Design review of a minibinder against a Corynebacterium MobA-like NTP transferase domain

This site on the MobA-like NTP transferase domain-containing protein from Corynebacterium is mostly loop. Its prolines, aromatic rings and aliphatic side chains alternate with polar groups and exposed backbone, so a binder has to cover nonpolar surface without stranding groups that need hydrogen bonds. Nothing was assayed, and all structures and binding effects here are model predictions.

Target sequence: MDGAIILAGGQSRRMGGADKAQVRAFGLRLVDRLRRQLPYGMPSIVISPHYLGMPQVCESPLFGGPVAGIEAGARALSHCDRLALFAVDAPDSPQLLPHLNGALHAAPTAGAAITRAADGYLQPLCSLWHTDALFGCLGALESTRNVSVRRLVRGADFVEVAGTGAERDYDTPAELQSIPPHPSLRAHRRG

Starting binder, 94 residues: MSLEELKRRIVKAFFSEYGSDDPELAEYILGAESPEELKFRTFLLFVQGYLAKKLGEPFVVVVFDPNSPEAQEVFREVYEAQSPKVQEVLARLA

In silico complex, binder last:
């Protein structure tokens, strides 16, 4: 069974300090847009210290950074065999799940599949991990607090997945204005 | 009592009970934009502080569904462990 860890915490300086999970596009919070695109019945947990009205957890003590948050989420979903990592600033990234699943299946020795975006940047928060591989990487760190996701990935054995554009993040109000009005339009890639 | 005055009293109560002076935690409470958000943030901090003190481990991960009977029971336990002055502050969140 697969589960999803959704990073939604913290204020974004690029968004003027707004809670990214609650930023809206076309009347839908980004966190809701992301969750509604997960496969039916897939358990998920949102990592946020902000009240969102959905299953959520965060690291203790608070404000440990993204890897401490991932650890808290992984512990909440430790019964899942594989864990996807997403962030709310890339609300359509669940559309990458079929590609991530195919790549991880095709590489039986890899611990994870991670999206490489069309712009050439690796997107660690658009990924699918074997749960034991994720815990192995977390456990190899001296501490999960104040650790970048890039540092977590550096310890991983992973295969890359070519992005489709659905992995795009929206980090500023200007970028957010370009978000498609319907999540499925991006998945169809009409061009 | 205004929402802003209640926030300040909550910050003072938390620091007095758990010995923190972390400005990031103060800003977390002060930044709540509604009574519902303030209640949630206060719940989270006090439960984390209580469990860390009770268990002697500062990095206890707490998984909450704040609407569950289990979470409400934990908060009642936390509430009952506070001093009368702190209880008075927390009661205003109801």
């Amino acid at each position: 069974m697969d589960g999803a860890i959704i990073l939604a915490g913290g204020q974004s300086r690029r968004m003027g300090g707004a809670d990214k999970a609650q930023v809206r596009a076309f009347g839908l919070r980004l966190v809701d847009r992301l969750r509604r695109q997960l496969p039916y019945g897939m358990p998920s947990i949102v990592i946020s210290p902000h009240y969102l009205g959905m299953p959520q957890v965060c690291e203790s003590p608070l404000f440990g950074g993204p890897v401490a948050g991932i650890e808290a989420g992984a512990r909440a979903l430790s019964h899942c065999d594989r864990l996807a990592l997403f962030a709310v600033d890339a609300p359509d990234s669940p559309q990458l799940l079929p590609h991530l699943n195919g790549a991880l299946h095709a590489a039986p020795t890899a611990g994870a599949a991670i999206t490489r975006a069309a712009d050439g940047y690796l997107q660690p928060l658009c990924s699918l991990w074997h749960t034991d591989a994720l815990f192995g990487c977390l456990g190899a760190l001296e501490s999960t607090r104040n650790v970048s996701v890039r540092r977590l990935v550096r310890g991983a054995d992973f295969v890359e997945v070519a992005g489709t554009g659905a992995e795009r993040d929206y980090d500023t109000p200007a970028e957010l204005q370009s978000i498609p009005p319907h999540p499925s339009l991006r998945a169809h890639r009409r061009g | 009592m205004s929402l802003e005055e209640l926030k300040r009293r909550i910050v003072k109560a938390f620091f007095s009970e758990y010995g923190s002076d972390d400005p990031e935690l103060a800003e977390y409470i002060l930044g709540a934009e509604s009574p519902e958000e303030l209640k949630f943030r206060t719940f989270l901090l006090f439960v984390q502080g209580y469990l860390a003190k009770k268990l002697g481990e500062p990095f206890v991960v707490v998984v909450f569904d704040p609407n569950s009977p289990e979470a409400q029971e934990v908060f009642r336990e936390v509430y009952e462990a506070q001093s009368p002055k702190v209880q008075e502050v927390l009661a205003r969140l109801a």

The binder met the target's P49 to F63 stretch with its second and third helices, and the loop after them reached target A72, R75 and A76. Each trial mutated the parent sequence, meaning the best design at that point. Mutations always refer to the binder.

Trial 1. The Y28->L, Q48->K variant looked like a far worse binder than the parent sequence in prediction. Y28, in helix 2, had hydrogen-bonded to the backbone of target P49 and lain against P49, L62 and F63. Q48, in helix 3, had bonded to the backbone of target E59. The variant could not be placed reliably. Leucine lacks the hydroxyl and lysine the amide, so either could have broken an anchor.

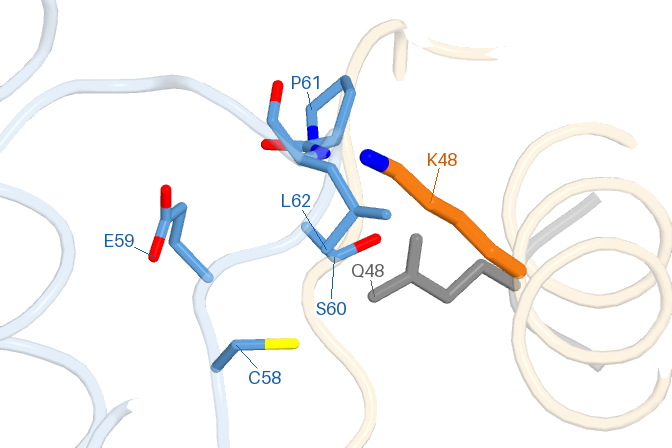
Q48->K overlaid on the earlier pose near target E59, S60 and L62, with the old side chain gray, the new one orange and target residues blue. The close-ups each come from a single predicted structure, whose polar contacts are dashed; some don't hold up in repeat predictions, and the text doesn't count them.

Trial 2. Together, E36->K and F40->Y greatly weakened predicted binding. Both helix 3 positions had touched target Y51, and F40 also met H50 and Q56. No dependable pose emerged to show whether the charge reversal or the added hydroxyl was responsible.

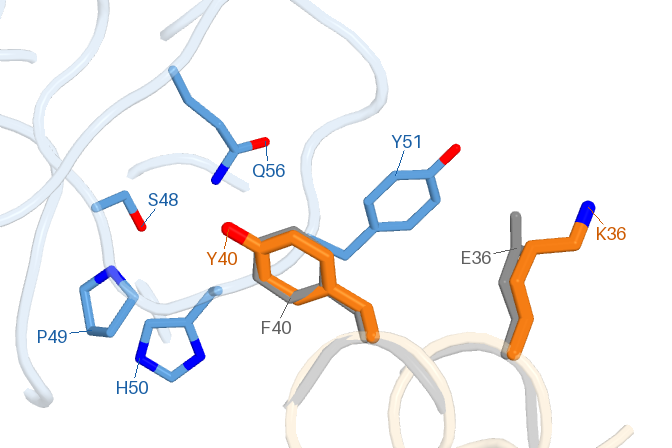
F40->Y and E36->K overlaid on the earlier pose near target H50, Y51 and Q56.

Trial 3. The set R41->L, P58->S and F64->S was computed to underperform the parent sequence badly. R41 had hydrogen-bonded to target H50, while the loop residues P58 and F64 only grazed the target. Leucine cannot make that bond, and two serines may have loosened the loop, but the binding mode was too uncertain to tell.

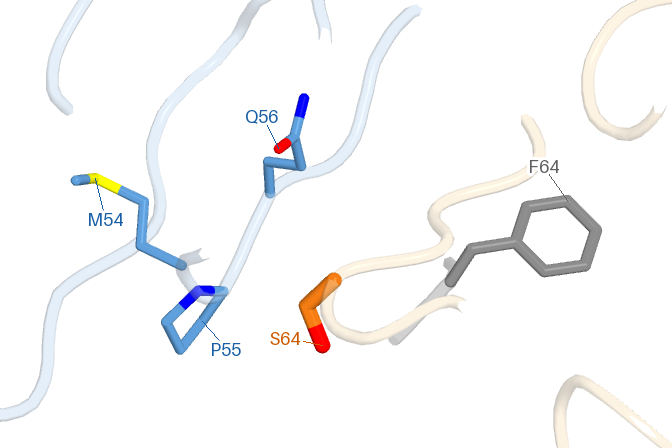
F64->S overlaid on the earlier pose near target M54, P55 and Q56.

Trial 4. The Q48->R and V63->I mutations sharply reduced predicted affinity. Q48 had bonded to the target E59 backbone, and loop residue V63 had rested on target V57 and A76. Both replacements are larger and may have fitted poorly, though the model offered no trustworthy complex.

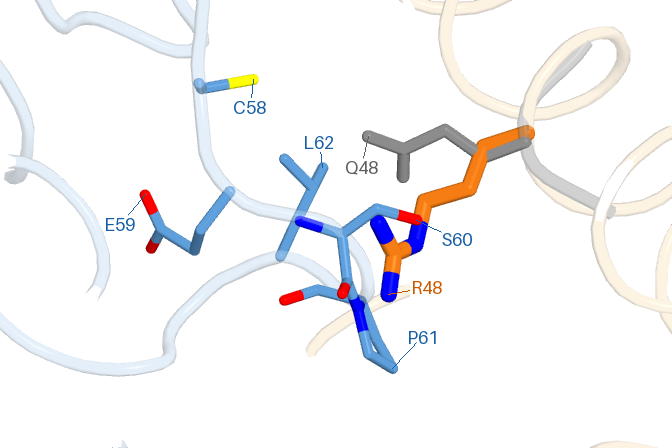
Q48->R overlaid on the earlier pose near target E59, S60 and L62.

Trial 5. The F40->W, L45->Q, V60->I variant looked much weaker than the parent sequence in the model. F40 had lain against target H50, Y51 and Q56, L45 against L62, and V60 had only brushed S60. Placement became uncertain, perhaps because of the larger ring or the polar amide facing a target leucine.

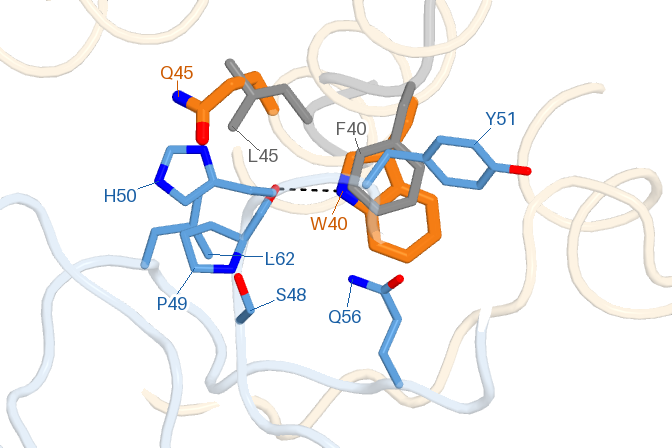
F40->W and L45->Q near target H50, Y51, Q56 and L62.

Trial 6. A52->R with F59->T greatly strengthened predicted binding. A52, in helix 3, had made no steady contact, whereas arginine hydrogen-bonded to target S60 and lay against P61. Threonine gave up the contact F59 had made with S60. The pose shifted, and binder V60 took over target A72 and R75 from V61 while also meeting V57. Arginine's reach plausibly helped, although removing the ring may also have let the loop resettle. Both mutations entered the parent sequence.

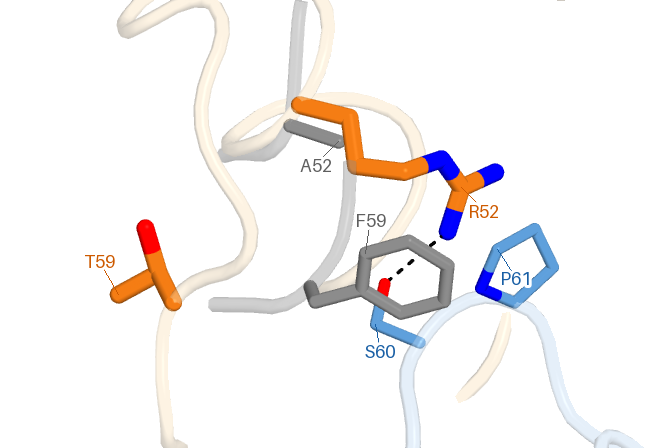
F59->T and A52->R near target S60 and P61, with the old binder overlaid on the new pose.

Trial 7. The pair E24->Q and V61->T roughly matched the parent sequence in predicted binding. Glutamine kept the contact with target F63, suggesting that it did not need a charge. T61 reached target R75, and binder E36 and E37 gained bonds to target Y51, but binder V60 lost its contacts with V57, A72 and R75. Gains and losses may have cancelled, and neither mutation was kept.

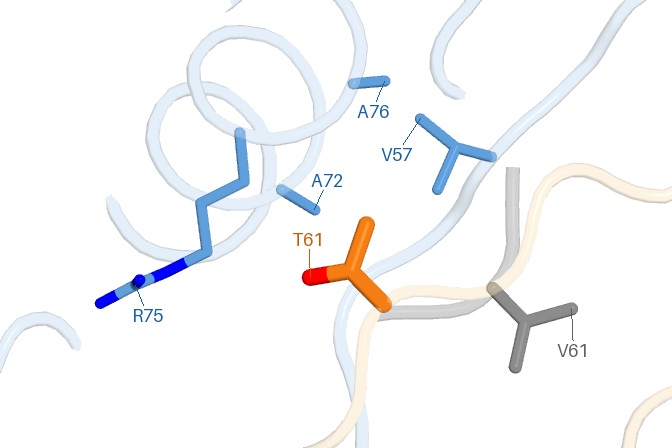
V61->T near target V57, A72, R75 and A76, with the old binder overlaid on the new pose.

Trial 8. E37->R and L45->A cut modelled affinity severely. E37 had only skimmed target H50 in this parent sequence, while L45 had covered target L62. No reliable arrangement was found. Alanine probably left L62 less buried, but the charge reversal could also have contributed.

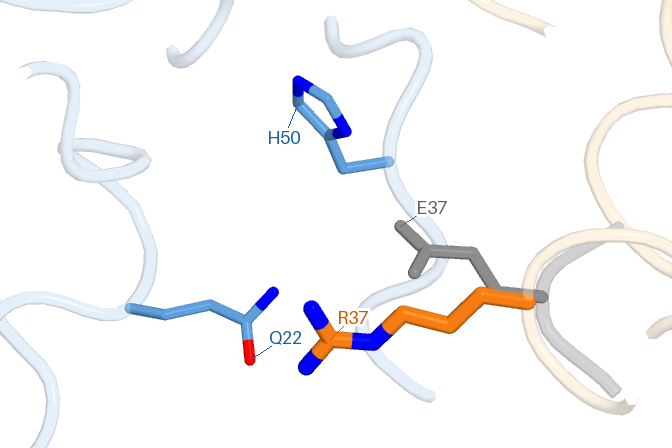
E37->R near target Q22 and H50.

Trial 9. The F40->L, R41->N, R52->I variant looked like a worse predicted binder than the parent sequence. L40 lost the ring's contacts with target H50 and Y51, and N41 remained marginal. I52 still met target P61 but could not bond to S60. The pose moved, and binder Q48 lost its bond to the E59 backbone. New nonpolar contacts elsewhere apparently did not compensate.

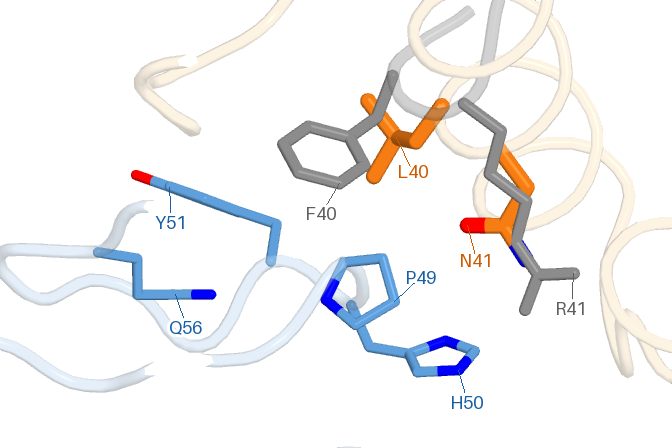
F40->L and R41->N near target P49, H50 and Y51.

Trial 10. Combining Q48->L and R52->K weakened computed binding drastically. The original residues had hydrogen-bonded to the target E59 backbone and to S60, respectively, and the variant had no convincing pose. Leucine cannot replace the first bond, and lysine, though still positive, lacks arginine's reach and flat array of donors.

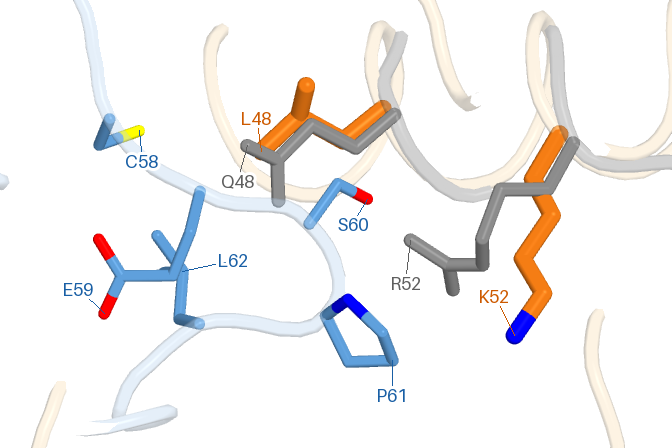
Q48->L and R52->K near target E59, S60 and P61.

Trial 11. The set E36->R, F40->H and A71->I outperformed the parent sequence in prediction. R36 lay against target Y51, where E36 had no longer made steady contact. H40 kept the ring contacts with target H50 and Y51 and added a hydrogen bond to the P49 backbone. Position 71, in helix 4, stayed off the interface. Binder E37 regained its bond to the Y51 backbone, and V61 replaced V60 at target R75. A compact polar ring seems suited to this mix of rings and backbone, though its share of the gain was not isolated. All three mutations were carried forward.

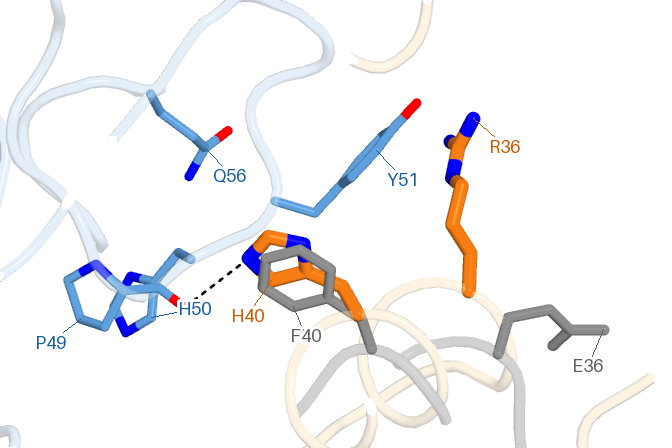
F40->H and E36->R near target P49, H50 and Y51.

Trial 12. L44->M, P58->V and F64->G lowered predicted affinity steeply. L44 had nestled among target P49, C58 and L62, which methionine only grazed. Position 58 stayed peripheral, and G64 lost the backbone-to-backbone bond with target Q56. Binder R36 and E37 also lost their contacts with Y51, and L45 left L62. Despite new bonds from H40 and Q48, looser packing and a more flexible loop probably dominated.

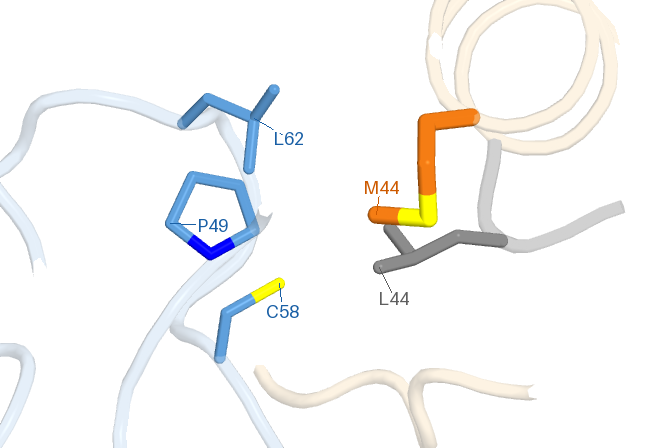
L44->M near target P49, C58 and L62.

Trial 13. The Y28->I, E37->R, R52->E variant looked far poorer than the parent sequence in the model. It replaced three hydrogen-bonding residues, whose target partners had been the P49 backbone, the Y51 backbone and S60. With one ring removed, two charges reversed and no credible pose, the damage could not be apportioned.

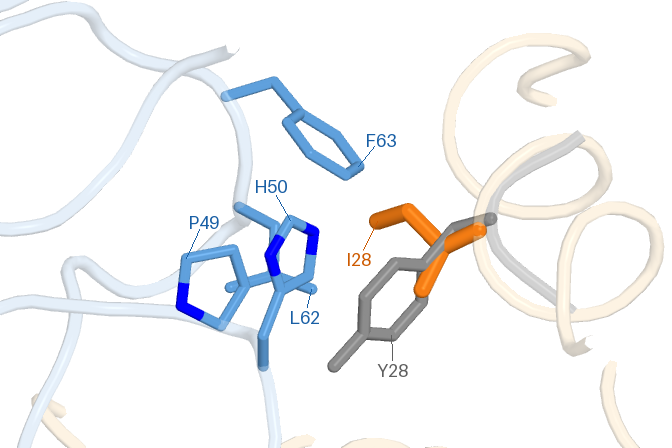
Y28->I overlaid on the earlier pose near target P49, L62 and F63.

Trial 14. H40->L, L44->D and Q48->K weakened predicted binding by a wide margin. H40 and Q48 had bonded to target backbone on either side of L44, and the variant could not be positioned with confidence. Beyond disturbing those bonds, it put a carboxylate where leucine had met target P49, C58 and L62, which was probably costly.

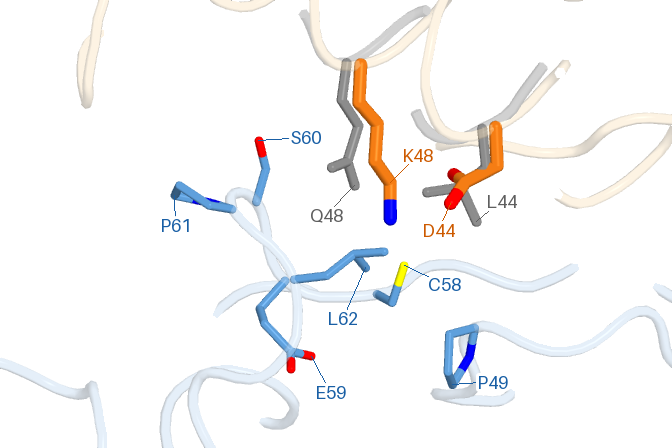
Q48->K and L44->D overlaid on the earlier pose near target P49, C58, E59 and L62.

Trial 15. The set E37->M, Q48->V and D65->E fell far below the parent sequence in computed binding. E37 and Q48 had bonded to the backbone of target Y51 and E59, and loop residue D65 had touched P55. The pose was unresolved, but the two nonpolar replacements could not have supplied those bonds.

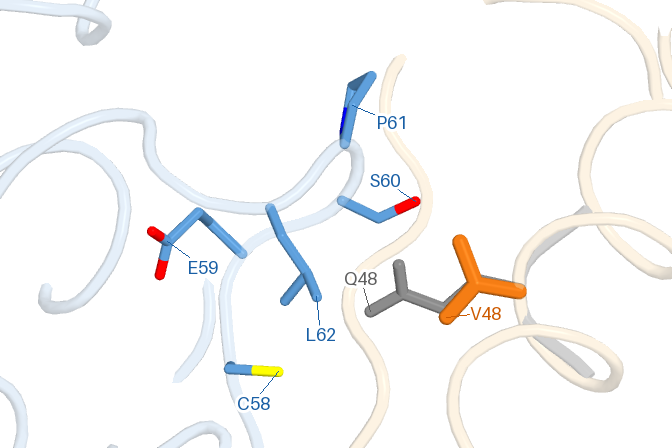
Q48->V overlaid on the earlier pose near target E59 and S60.

Trial 16. Y28->W and V61->L strongly reduced modelled affinity. Tryptophan still covered target P49, L62 and F63 and added H50, but lost the bond to the P49 backbone. L61 left target R75 and A76 and only brushed Q56, V57 and C58. Extra bulk seemingly could not make up for a lost bond and a poorer loop fit.

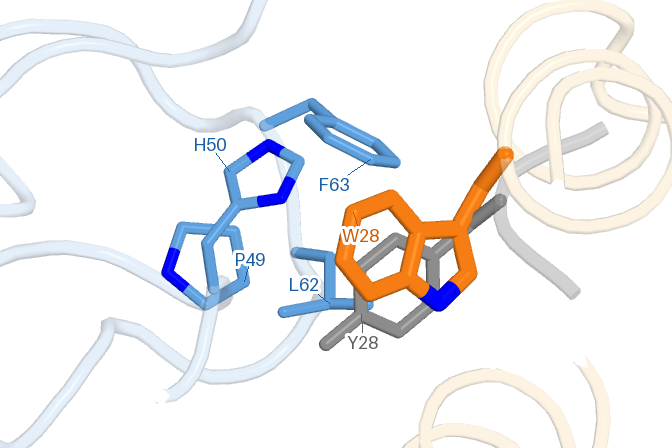
Y28->W near target P49, H50, L62 and F63.

Trial 17. The E37->Y, H40->L, D65->N variant looked like a much worse predicted binder than the parent sequence. E37 and H40 had together held target P49 to Y51 through backbone bonds and side-chain contacts, and D65 had met P55. No secure pose was found, possibly because that polar grip was disrupted.

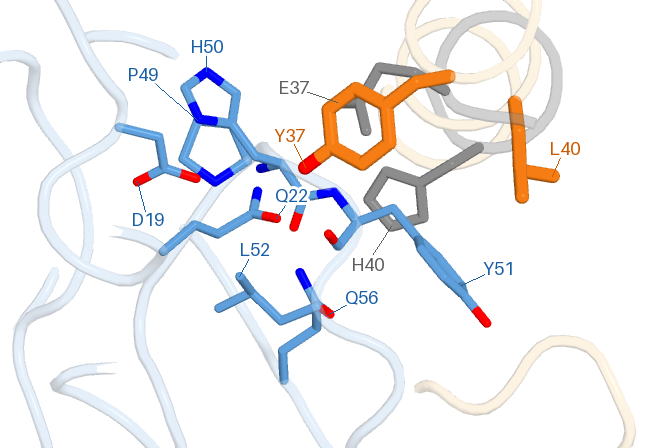
H40->L and E37->Y overlaid on the earlier pose near target P49, H50 and Y51.

Trial 18. R36->A, H40->S and F64->M weakened predicted binding greatly. A36 and S40 made no steady contact, apparently too short to reach target P49 to Y51, and M64 lost the backbone bond with target Q56. The pose shifted, costing binder E37 its bond to Y51 and D65 its contact with P55. V60 again displaced V61 at target R75.

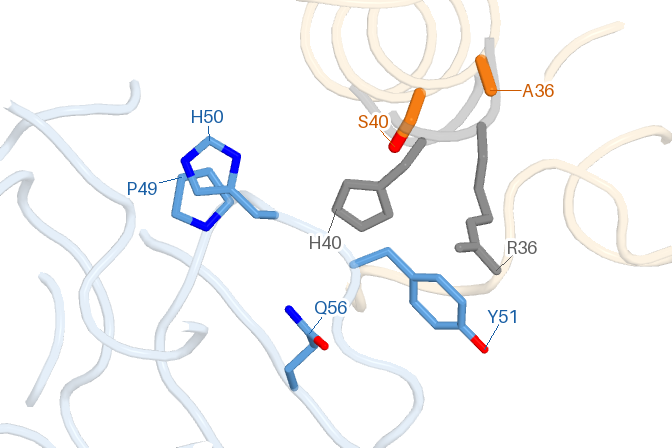
H40->S and R36->A near target P49, H50 and Y51.

The best design came from trial 11 and carried E36->R, F40->H, A52->R, F59->T and A71->I. It was predicted to bind far better than the start, with a confidently modelled interface in which T59 also touched target S60 and hydrogen-bonded to R75.

Final binder: MSLEELKRRIVKAFFSEYGSDDPELAEYILGAESPRELKHRTFLLFVQGYLRKKLGEPTVVVVFDPNSPEIQEVFREVYEAQSPKVQEVLARLA

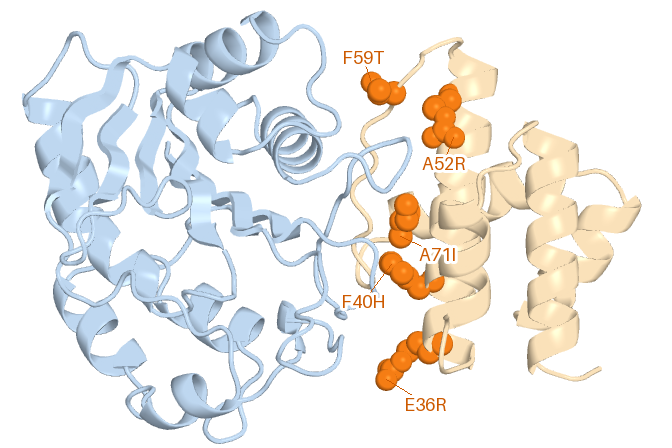
The whole final complex, with the target pale blue, the binder pale orange and side chains that differ from the start as orange spheres.

The predictions favored nonpolar cover of target P49, C58, L62 and F63, supplied by binder L25, Y28, L44 and L45 and bordered by well-placed hydrogen bonds. That meant tyrosine at 28 and histidine at 40 for the target P49 backbone, glutamate at 37 for the Y51 backbone, and glutamine at 48 for the E59 backbone. Long arginines at 36 and 52 reached target Y51 and S60 to P61. In the binder loop, the favored design had small branched residues at 59, 61 and 63, and F64, whose backbone paired with target Q56.

The predictions argued against replacing Q48 or Y28, shortening or adding polarity to L44 and L45, and putting leucine, serine or a larger ring at 40. Positions 24 and 61 accepted polar residues of similar size without a net predicted change. Every trial combined mutations, so these preferences remain inferences about individual positions.